# Substitutions in an antibody Fv against a DUF2750 protein

The starting design is an antibody Fv that sits across the strands and neighbouring loops of a bacterial DUF2750 domain-containing protein. All structures and binding outcomes here are computed predictions, not assay measurements.

Target: MKKQNIQNSSYLQRERNFLSTITSEDTFQVIIGNDGSSTLLLWQDEYYMESYLNSCKTPIRLNKVDTVYFLKWMKENHQEMNYAIHPAFGQESPKLSTKELSEKIIEKMESDGDFYDTLRANNLL

Starting design: VH: EVQLVESGGGLVQPGGSLRLSCAASGFTISDDIMNWVRQAPGKGLEWVGEIEAKQYGGTTHYAESVKGRFTISRDDSKNSLYLQMNSLKTEDTAVYYCAREPQVPINFGLSSYVVDPWGQGTTVTVSS VL: DIVMTQTPLSLSVTPGQPASISCKSSQSLIYLPSIILLNWVLQKPGQSPQRLIYELSKRASGVPDRFSGSGSGTDFTLKISRVEAEDVGVYYCMQNFRGLTFGQGTKLEIK

Computed backbone of the complex, before any changes:
């Protein structure tokens, strides 16, 4: 599916693509943005992040992190933060708790089977 | 060794234009956030604008006082940052600094959140 | 824009005595848990700005431990436990949460 199609798709399709992309060996990372709210903005790819930022009028501080590091950070830092997966202007952007987001990522990694040893080694099971 | 060297300052009349350069060494300029900051004579530091790292789209943002008149760009082949200043006003008279903010992750973690280094500055004087 | 308000604007200190500079931000600078994007920058006479403290309380390389930063999400303090002659200059608090914005500066002089 072309990136433009995913950008214009339903939240469920954007969420699936996010989880699949950040758990792929070639793209094992998450882009994090904080706009000053209690919700962290998450993207799987620069294309989607840029599409969002082109509609923003203010700078958003951005960082790219390894997916396992992000999981460990979330487990160690239970904060009042919420997460928005692949926010898009004019579309639904549900907020996820730390628990909801980490469980979705871990379930995706477990279902693929390739990450079981990694999850064990990092105390994420 | 990480260094920034500004150049291109000078005397210009109101309404004129000037292009400042900032040459980077010891790091890849497109990897990081690059800032322009200025200081009018006898005054404090004032942010002019930024350009994001290339991996984050290279988006530019500006202070309201310069928006529409100033343009930030970079040339990866020369490892250099630029500030194009148009429609200059006397209140644009200042020493202009470039400053780096790293955006490359450390050990697959978050990047460093430091503003370093700062250049030595280049002086722009806007006077009739 | 994030507004930074710094006090005092001028400080005259006898060598060996402590100094304290306050800074307030118009919004929280907590980027992530344990990461507060508040910096202190020193500009010595005739020099360009140089980093002093970043991420609230981390001292830049070469900065003596008599400098310390502390604070909450919006209220910040720079302390110098014993002021020395080399500490003369203008101190700025600066946020790098969204763009860069600076306090007005505190000029530190030796009495």
């Amino acid at each position: 599916m072309k990136k433009q199609n995913i950008q214009n798709s339903s939240y469920l399709q954007r969420e699936r693509n996010f989880l699949s992309t950040i758990t792929s060996e070639d793209t094992f990372q998450v882009i994090i943005g904080n706009d000053g709210s209690s919700t962290l903005l998450l993207w799987q790819d620069e294309y989607y992040m840029e599409s969002y930022l082109n509609s923003c009028k203010t700078p958003i501080r951005l960082n790219k992190v390894d997916t396992v590091y992000f999981l460990k950070w979330m487990k160690e830092n239970h904060q009042e933060m919420n997460y928005a997966i692949h926010p898009a202007f004019g579309q639904e952007s549900p907020k996820l708790s730390t628990k909801e987001l980490s469980e979705k990522i871990i379930e995706k990694m477990e279902s693929d089977g390739d990450f079981y040893d990694t999850l064990r080694a990092n105390n994420l099971l | 060794e990480v260094q920034l060297v500004e150049s291109g300052g000078g005397l210009v009349q109101p309404g004129g234009s000037l292009r400042l350069s900032c040459a980077a060494s010891g790091f890849t300029i497109s990897d990081d956030i690059m800032n322009w900051v200025r200081q009018a004579p006898g005054k404090g530091l004032e942010w002019v604008g930024e350009i994001e790292a290339k991996q984050y789209g290279g988006t530019t943002h500006y202070a309201e006082s310069v928006k529409g008149r100033f343009t930030i760009s970079r040339d990866d082949s020369k490892n250099s940052l630029y500030l194009q200043m148009n429609s200059l006003k006397t209140e644009d008279t200042a020493v202009y600094y470039c400053a780096r903010e790293p955006q490359v992750p450390i050990n697959f973690g978050l990047s460093s959140y430091v503003v370093d280094p700062w250049g030595q500055g280049t002086t722009v004087t806007v006077s009739s | 824009d994030i507004v930074m308000t710094q006090t005092p604007l001028s400080l005259s200190v006898t060598p060996g005595q402590p100094a304290s500079i306050s800074c307030k931000s118009s919004q929280s600078l907590i980027y992530l848990p344990s990461i507060i994007l508040l910096n202190w920058v020193l500009q010595k006479p005739g020099q360009s700005p140089q980093r002093l403290i970043y991420e609230l309380s981390k001292r830049a390389s070469g900065v003596p431990d008599r400098f310390s930063g502390s604070g909450s999400g919006t209220d910040f303090t720079l302390k110098i436990s014993r002021v020395e002659a080399e500490d003369v200059g203008v101190y700025y608090c600066m946020q790098n949460f969204r763009g860069l914005t600076f306090g007005q500066g505190t000029k530190l002089e030796i009495k």

Numbering runs sequentially along each chain. H: and L: mark the binder's heavy and light chains, and target residues have no prefix.

H:Tyr56 lies against Met49 and the Leu62–Lys64 strand. Arg61 forms a salt bridge with H:Glu101 and is flanked by H:Tyr113 and L:Tyr31. L:Leu32 and L:Pro33 reach Trp73 on a helix, while L:Phe97 rests on Asn34 and Gly36. Each mutant is made from, and compared with, the template: the best design so far.

## H:P105D + L:F97W

Is this pair likely to make the binder stickier toward the target?

Prediction: No, likely less sticky. H:Pro105 rests against Lys64, which aspartate only grazes despite its complementary charge. L:Trp97 keeps phenylalanine's partners, and H:Gln103 loses its hydrogen bond to the Leu62 backbone. The template stays.

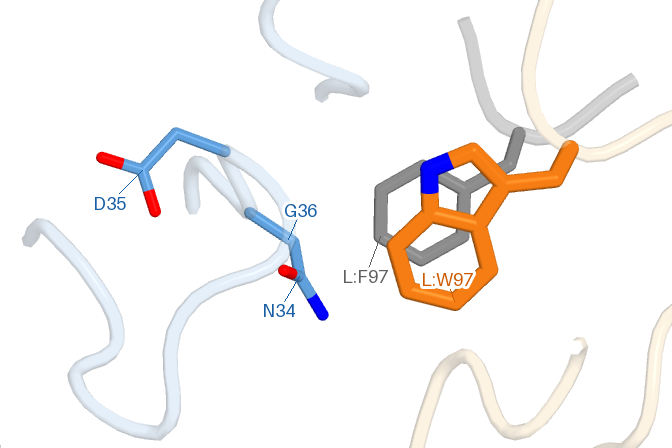
L:F97W beside Asn34, Asp35 and Gly36, with the old side chain gray, the new one orange and target residues blue. In every panel, a dashed line is a polar contact in that particular model; the text counts only contacts that most of the models share.

## H:L110Y + L:L32N

Hypothetically, would these substitutions make binding worse or better?

Prediction: Far worse. The mutant cannot be placed reliably on the target. In the template, H:Leu110 has no lasting contact, whereas L:Leu32 meets Leu40 and Trp73. Polar asparagine may suit that hydrophobic patch poorly, though neither substitution is tested alone.

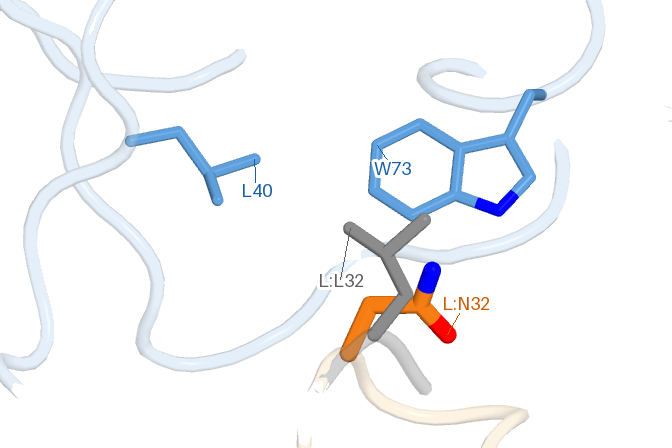
L:L32N near Leu40 and Trp73, with the mutant overlaid on the template's pose.

## H:E52Q + L:P33G

Is the interaction likely to be reinforced by this pair?

Prediction: Yes, likely reinforced. H:Glu52 only brushes Ile60 and Leu62, whereas glutamine, whose amide can donate a hydrogen bond, engages the Ile60 backbone. L:Gly33 gives up proline's packing against Trp73 and Asn77, and the heavy chain gains hydrogen bonds to Asp66 and Tyr69. The credit cannot be divided, and both substitutions enter the template.

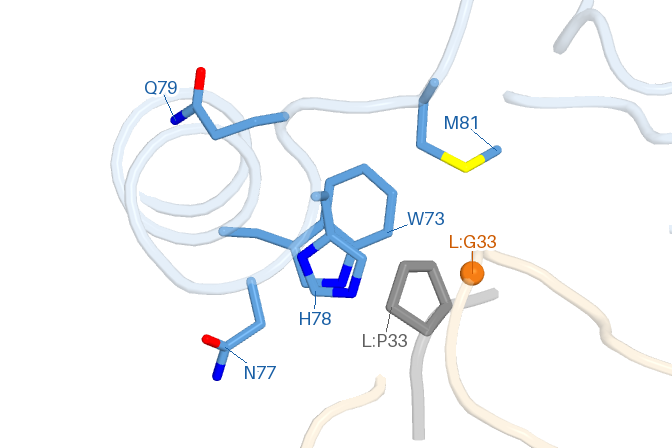
L:P33G near Trp73, Asn77 and Met81.

## L:F97L

What consequence does L:F97L have for binding?

Prediction: Binding becomes stronger. Phenylalanine lies against Asn34 and Gly36, and leucine against Asp35 and Gly36. Neighbouring L:Arg98 gains packing with Asp35 and a hydrogen bond to Thr58, although the bonds to Asp66 and Tyr69 disappear. The smaller hydrophobic side chain may let this loop settle more comfortably. L:Leu97 is carried forward.

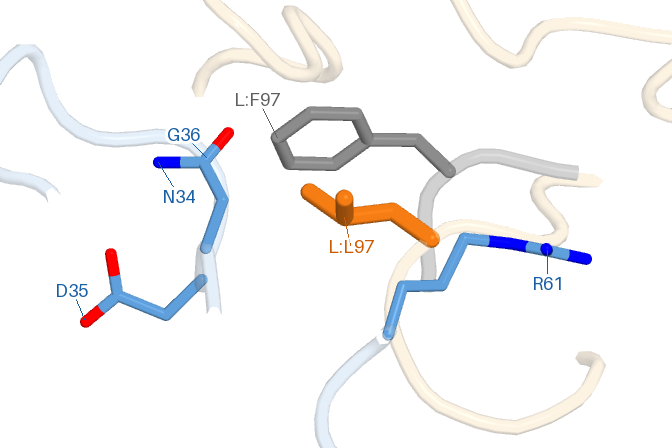
L:F97L beside Asn34, Asp35, Gly36 and Arg61.

## H:I106K + H:N107Y

Are these substitutions likely to make the binder stickier?

Prediction: No, likely about unchanged. Lysine trades isoleucine's packing against Asn63 for glancing contacts, while tyrosine meets Tyr69 as asparagine does. New packing of H:Phe108 against Ile32 and Asn63 may offset the loss. Neither substitution is kept.

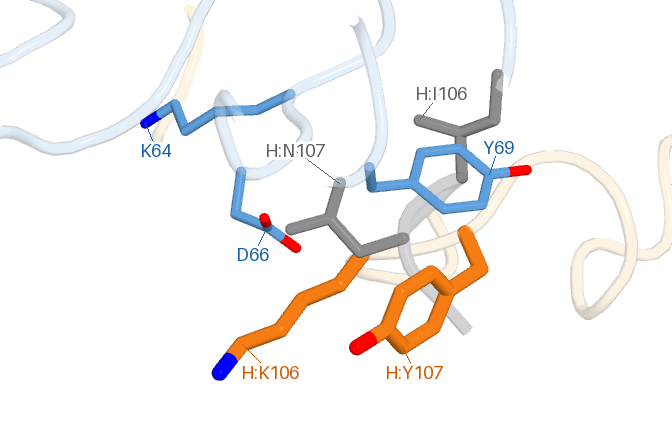
H:I106K + H:N107Y near Lys64, Asp66 and Tyr69, with the template overlaid on the mutant's pose.

## H:Q52Y + L:N96Y

Would these two tyrosines make the binder worse or better at binding?

Prediction: Far worse, with no dependable bound arrangement. In the current template, H:Gln52 lightly touches Ile60 and Leu62, and the L:Asn96 backbone hydrogen-bonds to Arg61. One or both rings may crowd this central strand.

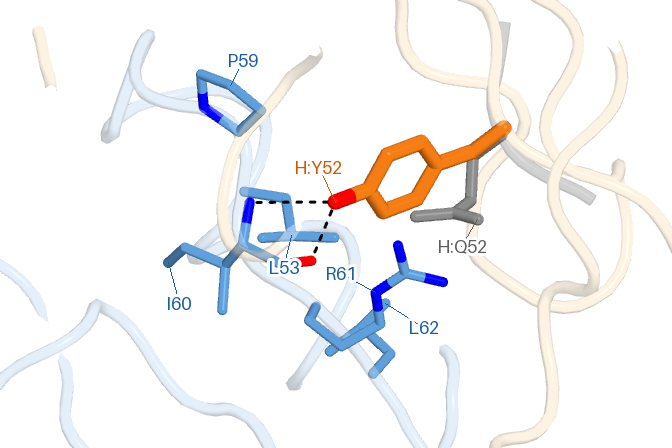
H:Q52Y near Leu53 and the Pro59–Leu62 stretch.

## H:T59R + L:G33W

Is this pair likely to reinforce the interaction?

Prediction: No, likely severely undermined. Arginine retains threonine's contact with Leu53 and adds hydrogen bonds to its backbone and to Asn54. Where glycine just grazes Met81, tryptophan covers Trp73, Met74, Asn77 and Tyr83. However, H:Trp47 and H:Glu50 leave Pro59, and H:His61 leaves Thr58. Losing that loop may outweigh the local gains.

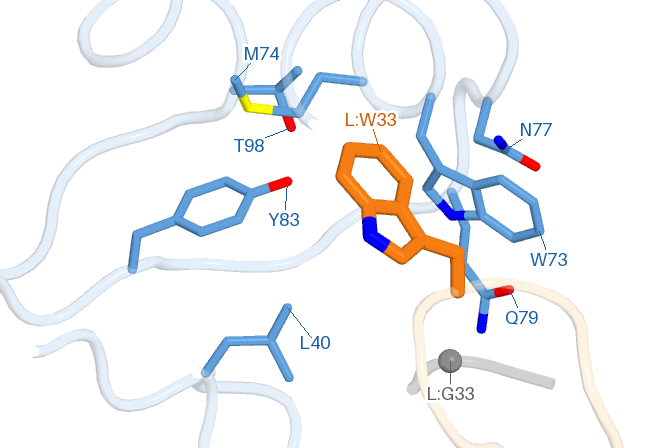
L:G33W among Trp73, Met74, Asn77 and Tyr83.

## L:L97V + L:G99A

What do these substitutions do to binding?

Prediction: Binding becomes much weaker. Valine only skims the loop where leucine meets Asp35 and Gly36, perhaps because it is too short. Alanine contacts Pro59 more fully than glycine does, but the hydrogen bonds from L:Asn96 to Arg61 and from L:Arg98 to the Thr58 side chain are lost. Either substitution could disturb the loop's fit.

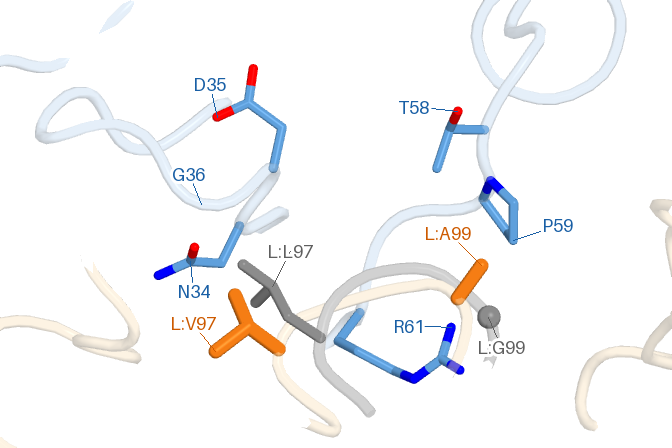
L:L97V + L:G99A near Asp35, Gly36, Thr58 and Pro59.

## L:G33F + L:R98L

Is this combination likely to make the binder stickier?

Prediction: No, likely much the same. Phenylalanine reaches a hydrophobic patch that glycine does not: Val65, Tyr69, Phe70 and Trp73. Leucine keeps contact with Asp35 but cannot reproduce arginine's hydrogen bonds to Thr58 and Pro59. Gain and loss may cancel, and the template stays.

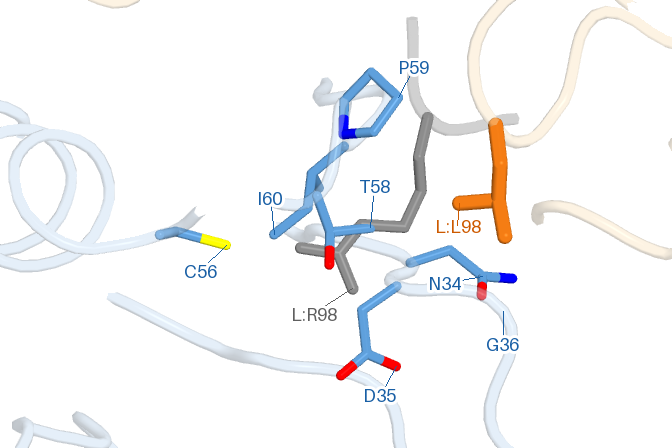
L:R98L near Asp35, Gly36, Thr58 and Pro59.

## H:I33N + L:Y31W

Hypothetically, would this pair worsen binding or improve it?

Prediction: Binding is far worse. H:Ile33 lightly touches Arg61, while asparagine finds no steady partner. Tryptophan preserves tyrosine's packing against Asn34 and Arg61 but lacks its hydrogen bond to Asn63. H:Trp47 and H:Glu50 also come away from Pro59.

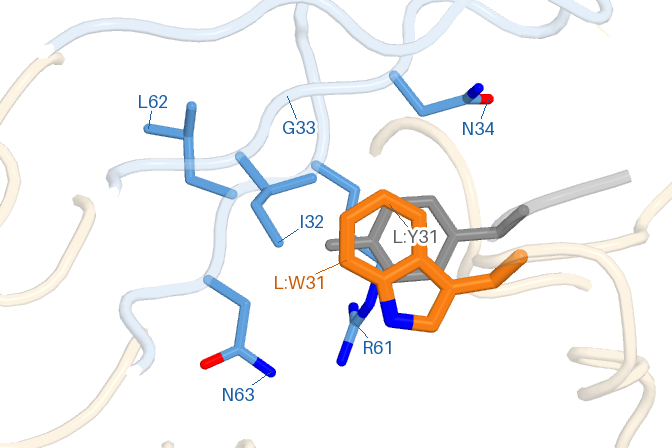
L:Y31W beside Ile32, Asn34, Arg61 and Asn63.

## L:Y31W

Is the interaction likely to be reinforced by L:Y31W alone?

Prediction: No, likely undermined. The larger ring spreads onto Ile32 and Gly33, but again the side-chain hydrogen bond to Asn63 goes, and L:Leu32 leaves Leu40. Tyrosine's hydroxyl appears more useful here than extra surface. The milder decline suggests that H:I33N adds to the harm in the previous mutant.

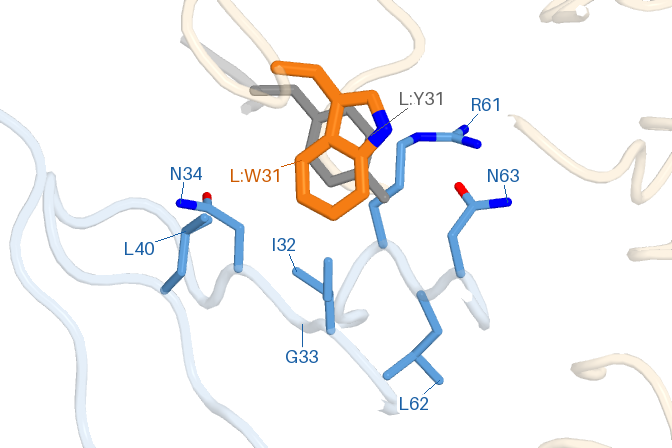
L:Y31W with Ile32, Gly33, Asn34, Leu40, Arg61 and Asn63.

## L:Q27D

What consequence does L:Q27D have for binding?

Prediction: Essentially none. Glutamine hydrogen-bonds to the Asp35 backbone, whereas the shorter aspartate makes no lasting contact. L:Arg98 takes up a bond to that backbone while releasing the Thr58 side chain, so glutamine's role seems replaceable. The substitution is not kept.

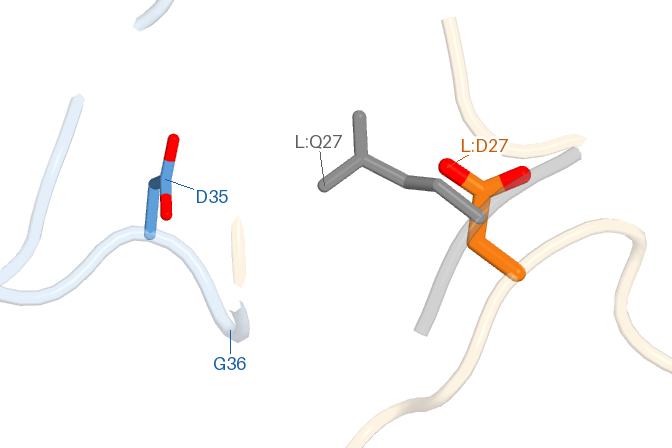
L:Q27D near Asp35 and Gly36.

## H:I33L + L:G33Y

Are these changes likely to make the binder stickier?

Prediction: No, likely far less sticky. Leucine, like isoleucine, only brushes Arg61. Tyrosine adds contacts with Trp73, Asn77 and Gln79 that glycine lacks. Meanwhile H:Glu50 leaves Pro59, and H:His61 and L:Arg98 each lose a contact with Thr58. As in the L:G33W mutant, a looser hold on this loop may be the cost.

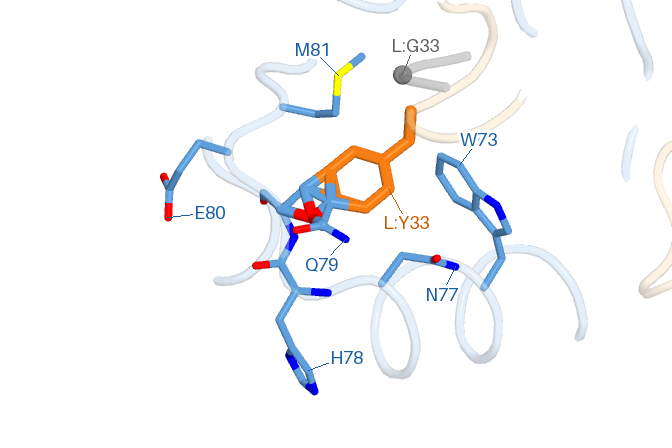
L:G33Y among Trp73, Asn77, Gln79 and Met81.

## H:I33D + L:L97T

Would these polar substitutions make binding worse or better?

Prediction: Far worse. Aspartate loses isoleucine's light contact with Arg61 and forms no salt bridge. Threonine, short and branched like valine, gives up leucine's packing against Asp35 and Gly36. Contacts with Thr58 and Pro59 also fall away. Either substitution, or both, may be responsible.

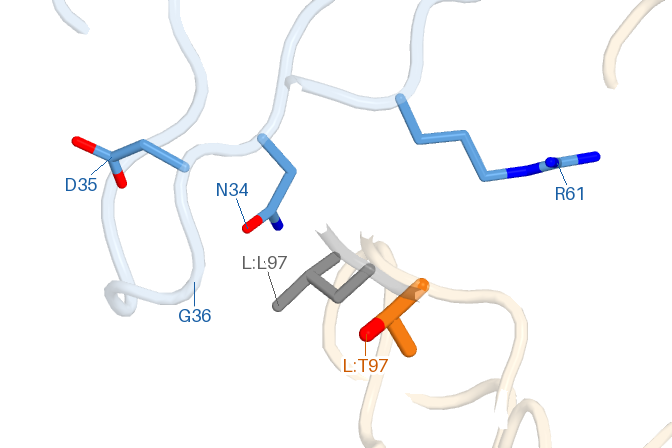
L:L97T beside Asn34, Asp35, Gly36 and Arg61.

## H:N107F + H:F108Y

Is this pair likely to reinforce the interaction?

Prediction: Yes, likely reinforced. In the template, H:Asn107 meets Tyr69 and H:Phe108 has no steady partner. Now H:Phe107 rests on Trp73, while H:Tyr108 lies along Tyr69, Lys72, Trp73 and Glu76, hydrogen-bonding to Glu76. Aromatic rings, one with a polar tip, plausibly suit this partly aromatic, partly charged helix face. H:Leu110 also gains packing, and H:Glu50 forms a salt bridge with Arg61. Both substitutions are kept.

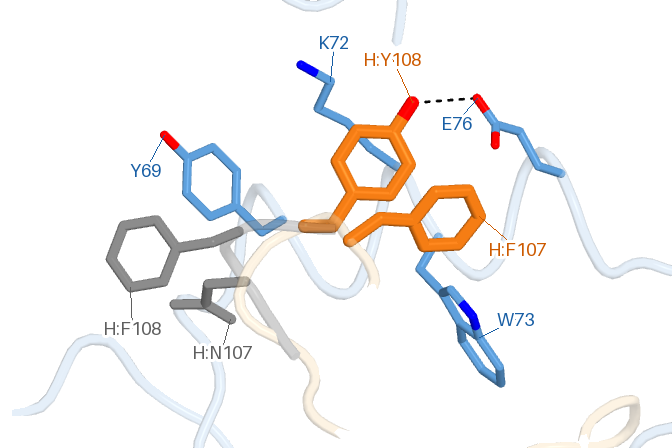
H:N107F + H:F108Y against Tyr69, Lys72, Trp73 and Glu76, with the previous binder overlaid on the new pose.

## The resulting design and the target's preferences

The best design carries H:E52Q + H:N107F + H:F108Y + L:P33G + L:F97L, and its predicted binding is far better than the starting design's.

Final design: VH: EVQLVESGGGLVQPGGSLRLSCAASGFTISDDIMNWVRQAPGKGLEWVGEIQAKQYGGTTHYAESVKGRFTISRDDSKNSLYLQMNSLKTEDTAVYYCAREPQVPIFYGLSSYVVDPWGQGTTVTVSS VL: DIVMTQTPLSLSVTPGQPASISCKSSQSLIYLGSIILLNWVLQKPGQSPQRLIYELSKRASGVPDRFSGSGSGTDFTLKISRVEAEDVGVYYCMQNLRGLTFGQGTKLEIK

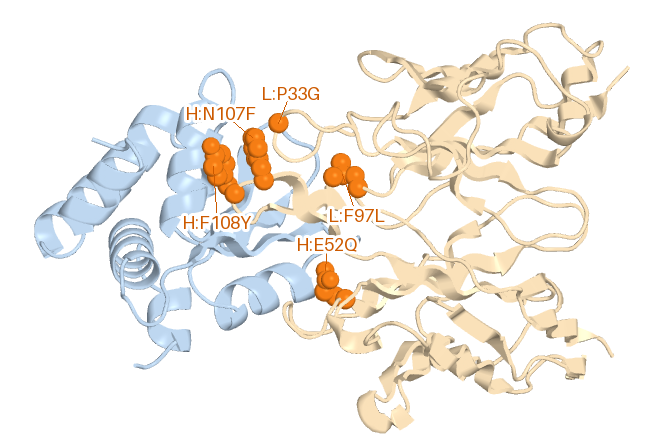
The whole final complex, with the target pale blue, the binder pale orange and side chains that differ from the start as orange spheres.

The predictions favor an interface centred on the Arg61–Lys64 strand. Acidic H:Glu50 and H:Glu101 pair with Arg61, while H:Tyr56, H:Tyr113 and L:Tyr31 combine ring packing with hydrogen bonds. H:Trp47, H:His61 and L:Arg98 hold the Thr58–Pro59 loop through ring packing and polar contacts. A medium-sized hydrophobic residue, L:Leu97, is preferred beside Gly36, and the aromatic pair H:Phe107 and H:Tyr108 on the Trp73 helix.

The predictions disfavor tryptophan at L:31. On the less certain evidence of paired substitutions, they also discourage short branched residues at L:97, asparagine at L:32, polar residues at H:33, and tyrosines together at H:52 and L:96. Aromatic rings at L:33 add contacts, yet no mutant carrying one improves. Above all, the predictions favor keeping the hold on Thr58 and Pro59 over trading it for extra surface elsewhere.